# Design review: an antibody Fv against the PH domain of Src kinase-associated phosphoprotein 1

This site asks one binder to handle two kinds of chemistry. On the PH domain of Src kinase-associated phosphoprotein 1 from Takifugu rubripes, a loop carries adjacent phenylalanines among small and polar residues, while the strands beside it present lysine and arginine. An antibody has to accommodate the oily rings without stripping water from charged groups and leaving them unpaired. Every structure and outcome here is computed, and none rests on a binding measurement.

Target sequence: NVLKQGYLEKKRKDHSFFGSEWQKRWCVLNNLVFYYFGSDKDKQQKGSFYISDYSVQLVTNLRKDSRKTSCFEFFAPGRRPFQFTAGSPQEAKEWVDQIKIVLR

Starting Fv: VH: QVQLVQSGAEVKKPGSSVKVSCKASGYTFTKSAISWVRQAPGQGLEYLGIIRPKDGKTNYNEKFKGRVTITADKSTSTAYMELSSLRSEDTAVYYCARGEYDEDGYPLGITVWGQGTMVTVSS VL: DVVMTQSPLSLPVTLGQPASISCRSSQSVVTEEGETLLYWFQQRPGQSPRRLIYKASNRASGVPDRFSGSGSGTDFTLKISRVEAEDVGVYYCMQTAYIEATFGQGTKLEIK

Backbone model:
Amino acid sequence: NVLKQGYLEKKRKDHSFFGSEWQKRWCVLNNLVFYYFGSDKDKQQKGSFYISDYSVQLVTNLRKDSRKTSCFEFFAPGRRPFQFTAGSPQEAKEWVDQIKIVLR
Amino acid sequence: QVQLVQSGAEVKKPGSSVKVSCKASGYTFTKSAISWVRQAPGQGLEYLGIIRPKDGKTNYNEKFKGRVTITADKSTSTAYMELSSLRSEDTAVYYCARGEYDEDGYPLGITVWGQGTMVTVSS
Amino acid sequence: DVVMTQSPLSLPVTLGQPASISCRSSQSVVTEEGETLLYWFQQRPGQSPRRLIYKASNRASGVPDRFSGSGSGTDFTLKISRVEAEDVGVYYCMQTAYIEATFGQGTKLEIK
């Protein structure tokens, strides 16, 4: 059951000397699983994670540009974080609010 | 047509600096990275560093950190590499190289190489 | 730092015969999303390098189909199915999976 979907920029975990720090991803929150795809037309996911393993929060320390207030992250002690930039601060808040509702 | 055209050969004394230019044409300069690679005579390729012209962010090979400076001028679509405190072992051909990304932001590698600039360091 | 080790370093080949060059990385060059950031370059005598293979197995534009790349994880191979005179030169593998790119030592291909 898809609860929210849309394009986000996802912060790359691996460091490539040529790569962009942020990657455009079609993101889908389906029940307790957060999926991300290369585009909304891709049938195969690039990855996914179980959101119940994490807390979620808005953050302002992931970027130095005008989009610094449009970021949020999933975080947990001892686990890699998943970090995203939305199209606006309001969109970031909408994602965080929806995720928090699901996590209750 | 994508081209990287480098400045001409240089002969330098030990202890001095050299600055090599790399003029890009045929693509949007700010949508790619420029890396620098050198090759000593008869030797293999050695990575020096990279610049992202969009925001000037750089990464350097730790071996050369403190001696190498890479810059880019967006208005002229030109990247520069400066190597200071030159030694005889810095004698090499220096290449600039265009790095591109796929739609997911992963590197496609080095897609275009400049013609190379010979830098000779001798007393 | 990721060390890229090529073998052989010198490869004499009879014209028309196959050639195979190995490249091994000290660490995996595969990203979390499954992208293999391994590349092959050819440098003919007196010329700048040119890209042959990107992401382990994709042939760059204008590269003849007698060149192919394969491998996964840490072990990669460049094959030339039928060596031609124009293939003389030095071949390098490169990884971009880490903050510093690194090259293999090069394999010099010669016609014997």
């Amino acid at each position: 059951n898809v609860l929210k979907q849309g394009y986000l920029e996802k912060k790359r975990k691996d460091h490539s000397f040529f790569g962009s720090e942020w990657q455009k991803r079609w993101c889908v929150l389906n029940n307790l699983v957060f999926y991300y795809f290369g585009s909304d037309k891709d049938k195969q996911q690039k990855g996914s994670f179980y959101i119940s393993d994490y807390s979620v929060q808005l953050v302002t320390n992931l970027r130095k540009d005008s989009r610094k207030t449009s970021c949020f992250e999933f975080f947990a002690p001892g686990r890699r974080p998943f970090q995203f930039t939305a199209g606006s601060p309001q969109e970031a808040k909408e994602w965080v609010d929806q995720i928090k509702i699901v996590l209750r | 047509q994508v081209q990287l055209v480098q400045s001409g050969a240089e002969v330098k004394k030990p202890g001095s600096s050299v600055k090599v230019s790399c003029k890009a044409s045929g693509y949007t300069f700010t949508k790619s990275a420029i890396s620098w690679v050198r090759q000593a005579p008869g030797q293999g390729l050695e990575y020096l560093g990279i610049i992202r012209p969009k925001d000037g962010k750089t990464n350097y090979n730790e071996k050369f950190k403190g001696r190498v400076t890479i810059t880019a001028d967006k208005s002229t679509s030109t990247a520069y590499m400066e190597l200071s405190s030159l030694r005889s072992e810095d004698t090499a051909v220096y290449y600039c190289a265009r790095g591109e990304y796929d739609e997911d932001g992963y590197p496609l590698g080095i897609t275009v190489w400049g013609q190379g600039t010979m830098v000779t360091v001798s007393s | 730092d990721v060390v890229m080790t090529q073998s052989p370093l010198s490869l004499p080949v009879t014209l028309g015969q196959p050639a195979s060059i190995s490249c091994r990385s000290s660490q995996s060059v595969v990203t979390e999303e499954g992208e293999t950031l391994l590349y092959w370059f050819q440098q003919r005598p007196g010329q700048s390098p040119r890209r042959l293979i990107y992401k382990a197995s994709n042939r760059a534009s204008g590269v003849p189909d007698r060149f192919s790349g394969s491998g996964s994880g840490t072990d990669f191979t460049l094959k030339i199915s039928r060596v031609e005179a124009e293939d003389v030169g030095v071949y390098y593998c490169m990884q971009t999976a880490y903050i510093e790119a690194t090259f293999g030592q090069g394999t010099k291909l010669e016609i014997k």

Binder residues carry H: for the heavy chain or L: for the light chain, and target residues have no prefix. Numbering is sequential along each chain and follows no antibody scheme.

At the start, H:Y47, H:I50 and L:A101 lie against F17, while H:I50, H:P107 and L:T96 are among the neighbors of F18. H:D104, L:E33 and L:E35 form salt bridges in the basic patch of R25 and K46. Each variant is built on and compared with the reference, the best design up to that point.

## H:N59P + H:Y101Q

With H:N59P + H:Y101Q, predicted affinity is higher than that of the starting design. In CDR-H2, the asparagine has no steady contact, whereas the proline rests against F17. In CDR-H3, the tyrosine touches F18 and G19 and hydrogen-bonds to the F18 backbone; the glutamine keeps only the G19 contact. H:R52 also gains a salt bridge with E21. The gains plausibly outweigh the losses at F18, but neither replacement can take the credit alone. Both are carried forward.

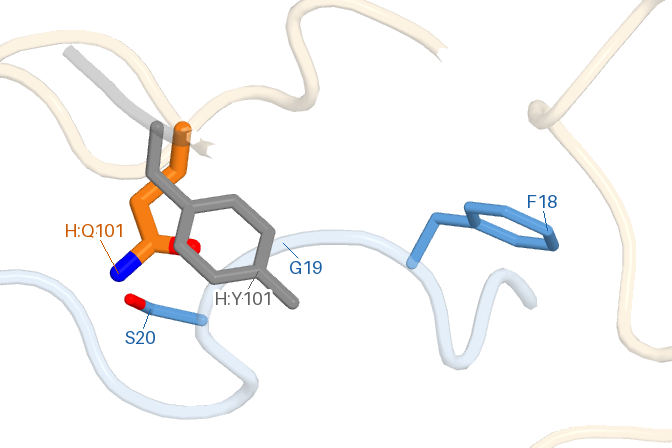
H:Y101Q beside F18, G19 and S20, with the old side chain in gray, the new one in orange and target residues in blue. Each close-up shows one of several predicted models, with close polar atoms joined by dashes; the text counts only contacts that most of the models share.

## H:I110F

H:I110F is predicted to bind much better and becomes the reference. The isoleucine in CDR-H3 reaches F18 in the starting design but has no steady contact once the preceding replacements are in place. Phenylalanine restores contact with F18, probably because its larger, flat side chain spans the gap and offers an aromatic partner. Elsewhere, L:A97 gains a main-chain hydrogen bond with S16, and L:I99 loses contact with H15.

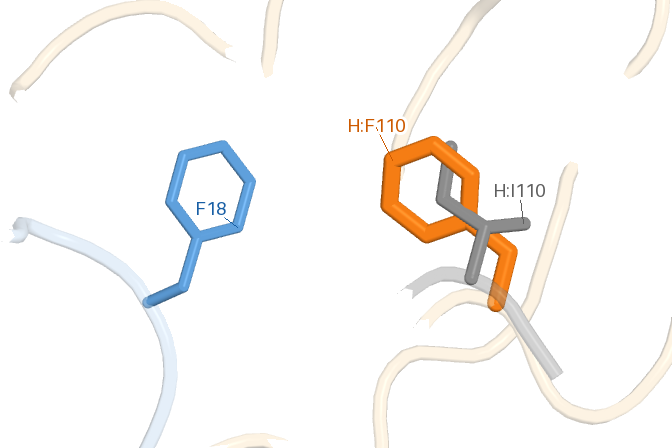
H:I110F with target residue F18.

## L:T96D

Predicted affinity decreases sharply with L:T96D, so the reference stands. This CDR-L3 threonine makes a backbone hydrogen bond to S16 and sits against F18, while aspartate holds no steady contact. The pose shifts: H:A33 and H:Q101 now meet F18, but H:G105 loses its bond with S20 and H:P107 leaves G19. A carboxylate is costly to dehydrate and likely fits poorly beside a phenyl ring.

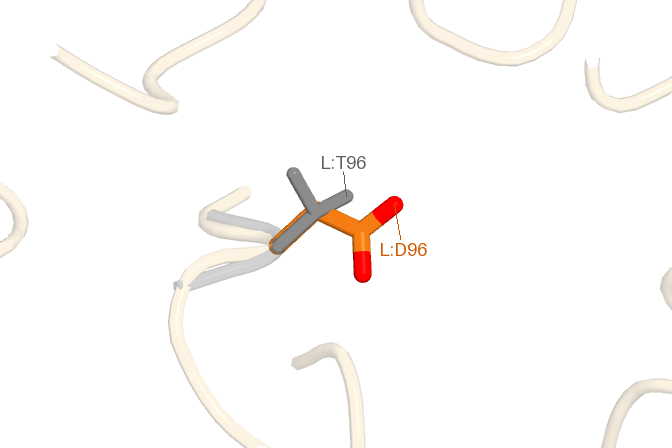
L:T96D, with the old binder laid onto the new pose and no target residue close enough to draw.

## H:S35R + H:Y106F

The calculation strongly disfavors H:S35R + H:Y106F, and neither is kept. In the reference, H:S35 of CDR-H1 just grazes F18, and H:Y106 of CDR-H3 lies along R12 and Q23. The variant cannot be placed reliably on the target, so its contacts are unknown. A long, charged arginine may crowd the space around F18, though loss of the tyrosine hydroxyl could also contribute.

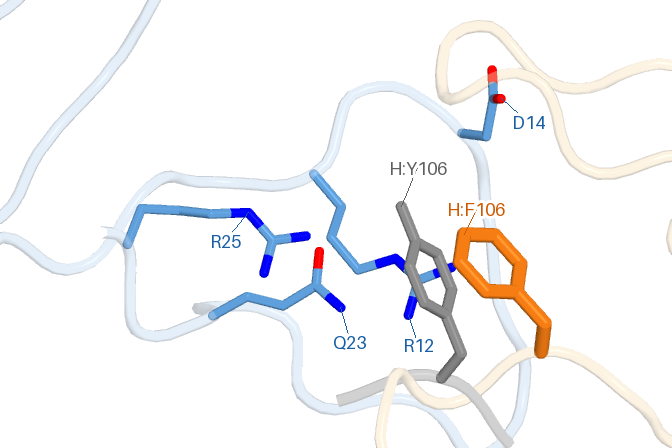
H:Y106F with R12, D14, Q23 and R25 of the target.

## L:T96D + L:A97G

L:T96D + L:A97G is predicted to bind much worse and is set aside. Both original CDR-L3 residues bond to S16 through their backbones, and the threonine also touches F18. Neither new residue has a lasting contact, and the Fv adopts a different pose. Glycine may loosen the loop, but the aspartate is already very damaging alone, so the share due to glycine is unclear.

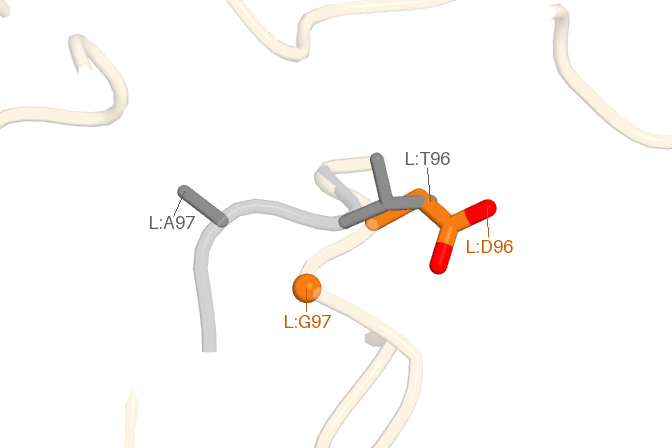
L:T96D + L:A97G, with the old binder superposed on the new pose and no target residue within drawing range.

## H:D55Y

For H:D55Y, predicted affinity is lower, and the aspartate stays. This CDR-H2 residue sits near the like charge of E21; tyrosine removes that pairing but only brushes D65. Across the interface, L:I99 gains contact with H15, while the contacts of L:T31 with D14, L:A97 with S16 and L:Y98 with H15 disappear. The local chemistry does not explain the decrease, which may instead reflect those light-chain losses.

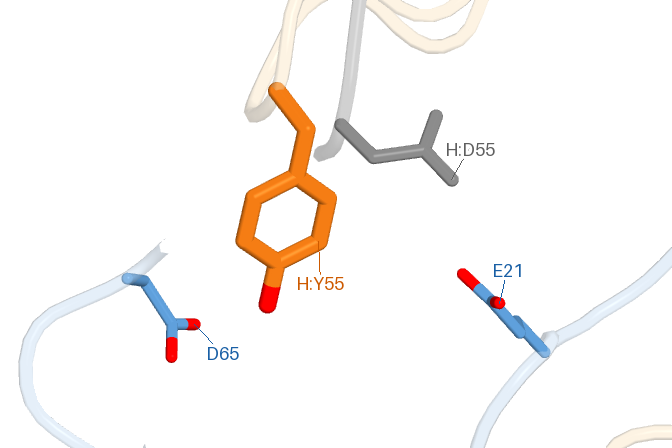
H:D55Y with target residues E21 and D65.

## L:L37N

L:L37N is disfavored by the calculation and is not retained. The CDR-L1 leucine has only glancing contact with R12 and S16, and asparagine keeps just the one with S16. L:E33 also stops lying against K46. The leucine may support the shape of its loop, which would let it matter despite touching so little of the target.

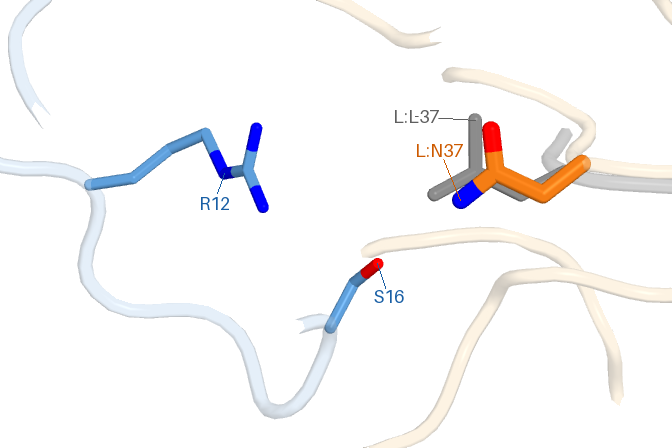
L:L37N near R12 and S16 of the target.

## H:G105T

H:G105T gives a much lower predicted affinity, leaving the reference unchanged. The CDR-H3 glycine shares a main-chain hydrogen bond with S20, and with threonine no dependable pose emerges. Such a close approach of backbones probably leaves no room for a branched side chain. The loop may also need a conformation that glycine adopts more easily.

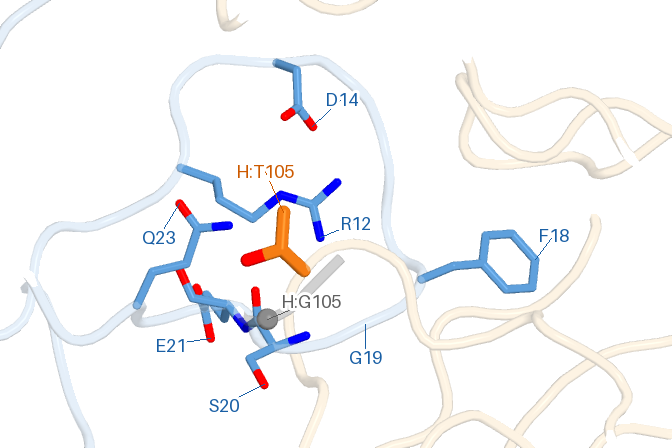
H:G105T laid onto the earlier design's pose, with R12, D14, F18, G19, S20, E21 and Q23.

## H:P107M

Predicted affinity decreases greatly with H:P107M, and proline is retained. Its ring in CDR-H3 fits against F18 and G19, whereas methionine meets F17 in a shifted pose. H:R52 and H:K57 switch from F17 to F18, and H:Y47 loses F18. The compact, rigid proline seems to hold the target loop in register in a way that a flexible hydrophobic chain cannot.

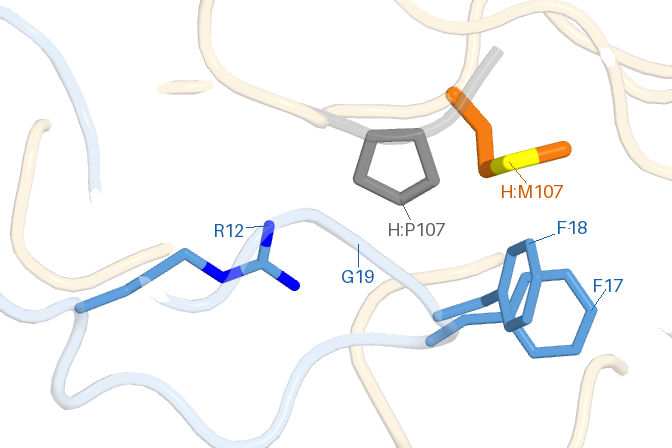
H:P107M with target residues R12, F17, F18 and G19.

## H:K57Y

The H:K57Y variant is predicted to bind far worse and is dropped. The CDR-H2 lysine lies against F17, presumably through its hydrocarbon stem, while tyrosine hardly reaches the ring. L:E35 gains a salt bridge with K46, but the links from H:Y47 to F18, H:G105 to S20 and H:P107 to G19 are lost. A stiff ring here appears to disturb the seating of the whole target loop.

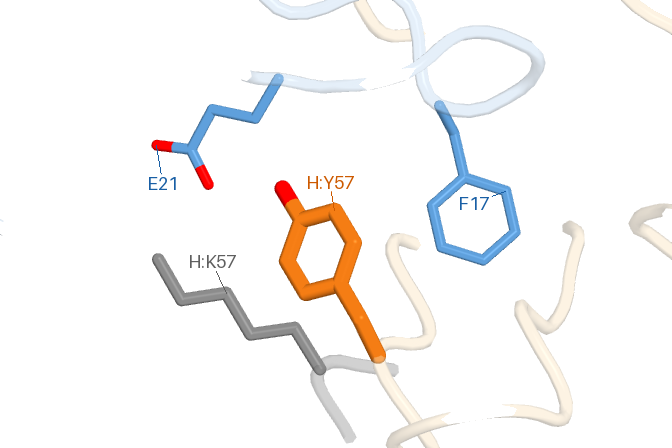
H:K57Y beside F17 and E21 of the target.

## H:P59I + L:Y98F

H:P59I + L:Y98F is strongly disfavored by the calculation, so the reference holds. Isoleucine touches F17 as proline does. In CDR-L3, the tyrosine's contact with H15 gives way to a faint one between phenylalanine and S16. H:Q101 gains a hydrogen bond to S20, but H:Y47 leaves F18, H:P107 leaves G19 and L:A97 loses its bond with S16. Either the branched isoleucine or the missing hydroxyl could cause this rearrangement.

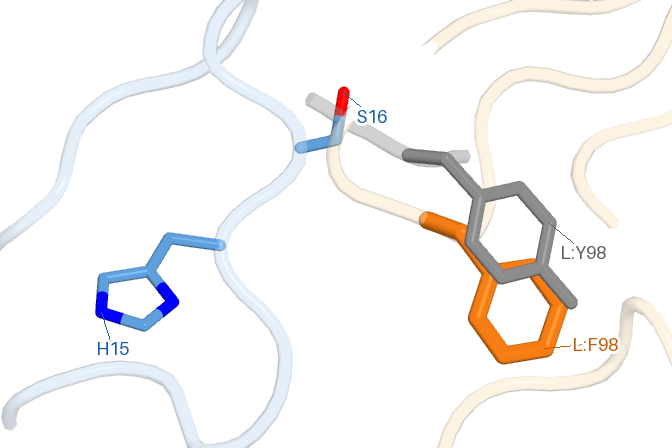
L:Y98F with target residues H15 and S16.

## H:D104L

Predicted affinity increases with H:D104L, which becomes the reference. The CDR-H3 aspartate forms salt bridges with R25 and K46 and a backbone hydrogen bond to Q23. Leucine gives up the bridges, keeps the Q23 bond, adds a backbone bond to R25 and nestles against R25, G38 and K46. Nearby, H:G105 bonds to Q23 and L:E35 pairs with K46, although some light-chain contacts with D14, H15 and S16 lapse.

Arginine and lysine have nonpolar stems beneath their charged tips. A reasonable inference is that leucine covers those stems while light-chain glutamates satisfy the charges.

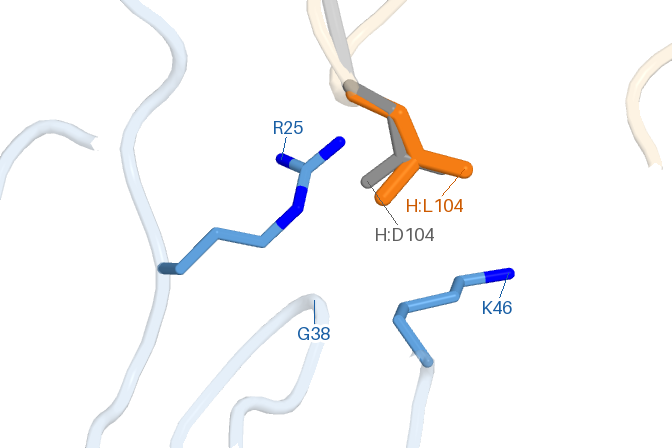
H:D104L with R25, G38 and K46 of the target.

## H:L104A + L:E33N

With H:L104A + L:E33N, predicted affinity is much lower, and both are discarded. Alanine retains the backbone bond to Q23 but none of leucine's other contacts. In CDR-L1, the glutamate pairs with R25 and rests against Y36 and K46, whereas asparagine merely skims K46. L:E32 also loses its hold on K10 and K13. The basic patch loses nonpolar cover and a charge partner together, and their effects cannot be separated.

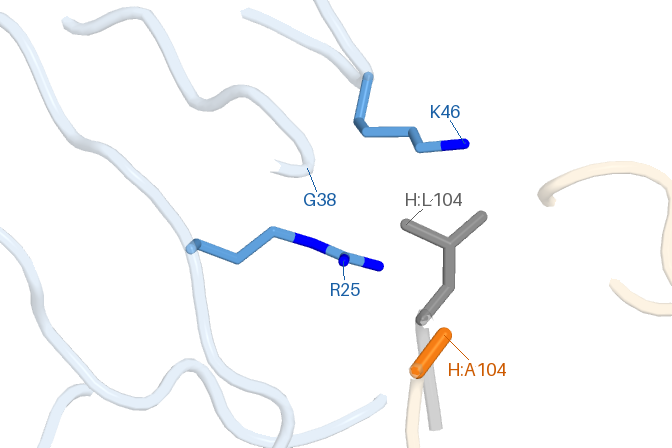
H:L104A with target residues R25, G38 and K46.

## H:Y106F + L:E32K

H:Y106F + L:E32K is predicted to bind much worse and is not carried forward. Phenylalanine keeps the tyrosine's contact with Q23 but not with R12. In CDR-L1, the glutamate forms a salt bridge with K10 and touches K13; lysine does neither and lies near the positive charge of R80. Charge reversal against a basic surface is a likely cost, though the missing hydroxyl may matter too.

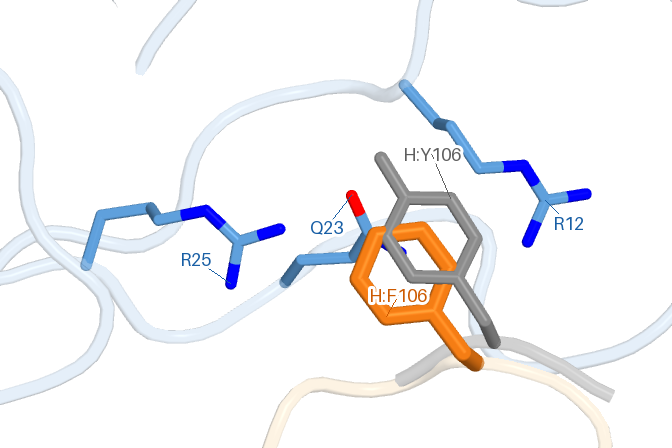
H:Y106F beside R12, Q23 and R25 of the target.

## H:Y106L

The calculation heavily disfavors H:Y106L, so tyrosine remains. Leucine loses R12 and scarcely touches Q23. The backbone of H:L104 trades its bonds to Q23 and R25 for bonding with K24, and H:R52 loses its salt bridge with E21. This single replacement suggests that the broad tyrosine side chain both covers the target and positions the neighboring stretch of CDR-H3.

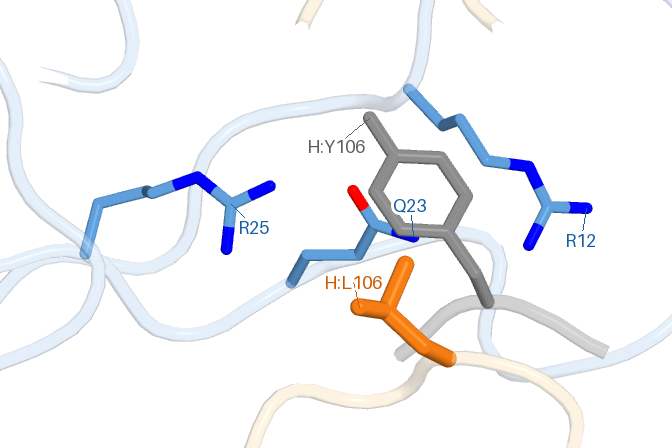
H:Y106L with target residues R12, Q23 and R25.

## L:T96R + L:A97L

Predicted affinity is far lower for L:T96R + L:A97L, and the reference is unchanged. The threonine contacts S16 and F18, and the alanine now only brushes H15 and S16. The variant yields no trustworthy pose from which to read new contacts. Larger side chains probably overfill this space, and arginine, like aspartate earlier, would bring a charge close to F18.

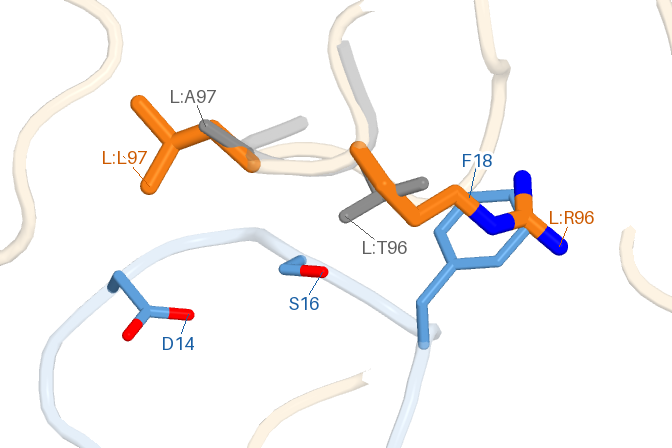
L:T96R + L:A97L laid onto the earlier design's pose, with D14, S16 and F18.

## H:P59N

H:P59N leaves predicted affinity essentially unchanged, and the reference keeps proline. The restored asparagine now touches F17 as proline does, although H:K57 loses its contact with that ring. Proline therefore seems dispensable in this setting. That hints at a role for H:Y101Q in the earlier paired gain, but the surrounding sequence differs, so it does not establish one.

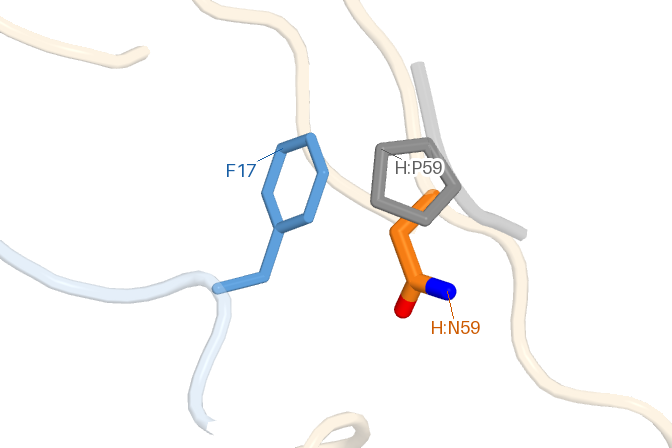
H:P59N with target residue F17.

## The resulting design

The best design overall carries H:N59P + H:Y101Q + H:D104L + H:I110F, with the light chain unchanged. It is predicted to bind much better than the start, and its interface is modelled with confidence.

Final Fv: VH: QVQLVQSGAEVKKPGSSVKVSCKASGYTFTKSAISWVRQAPGQGLEYLGIIRPKDGKTPYNEKFKGRVTITADKSTSTAYMELSSLRSEDTAVYYCARGEQDELGYPLGFTVWGQGTMVTVSS VL: DVVMTQSPLSLPVTLGQPASISCRSSQSVVTEEGETLLYWFQQRPGQSPRRLIYKASNRASGVPDRFSGSGSGTDFTLKISRVEAEDVGVYYCMQTAYIEATFGQGTKLEIK

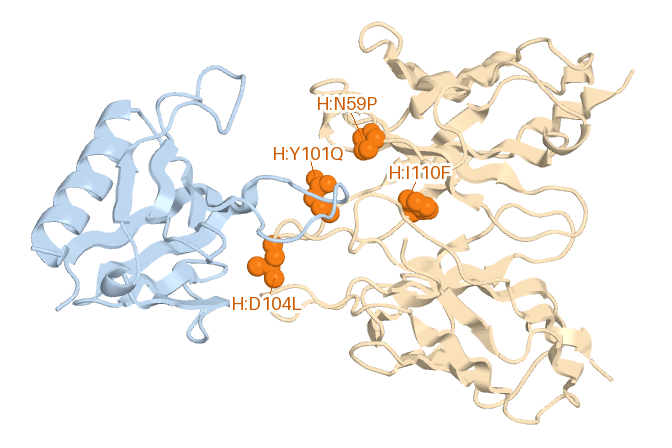
The whole final complex, with the target in pale blue, the binder in pale orange and side chains that differ from the start as orange spheres.

## What this target wants from a binder

The predictions favor a close, largely nonpolar enclosure for F17 and F18. An aromatic side chain at H:110 gives the clearest single gain, joining H:Y47, H:I50, H:P107, L:T96 and L:A101 around F18. Proline is preferred to methionine at H:107, and a small, uncharged threonine suits L:96. Beside F17, lysine is preferred to tyrosine at H:57, while H:59 accepts proline or asparagine.

Toward the strands, the calculation favors glycine at H:105 for a close backbone approach and tyrosine at H:106 against R12 and Q23. At the basic patch it prefers leucine at H:104, with L:E32, L:E33 and L:E35 supplying negative partners for K10, R25 and K46, respectively.

The predictions argue against charge at L:96, a branched side chain at H:105 and leucine at H:106. With less certainty, because the replacements come in pairs, they also argue against arginine at H:35 and removal of the CDR-L1 acids. Even H:D55 and L:L37, which make little direct contact, are favored over the alternatives tried.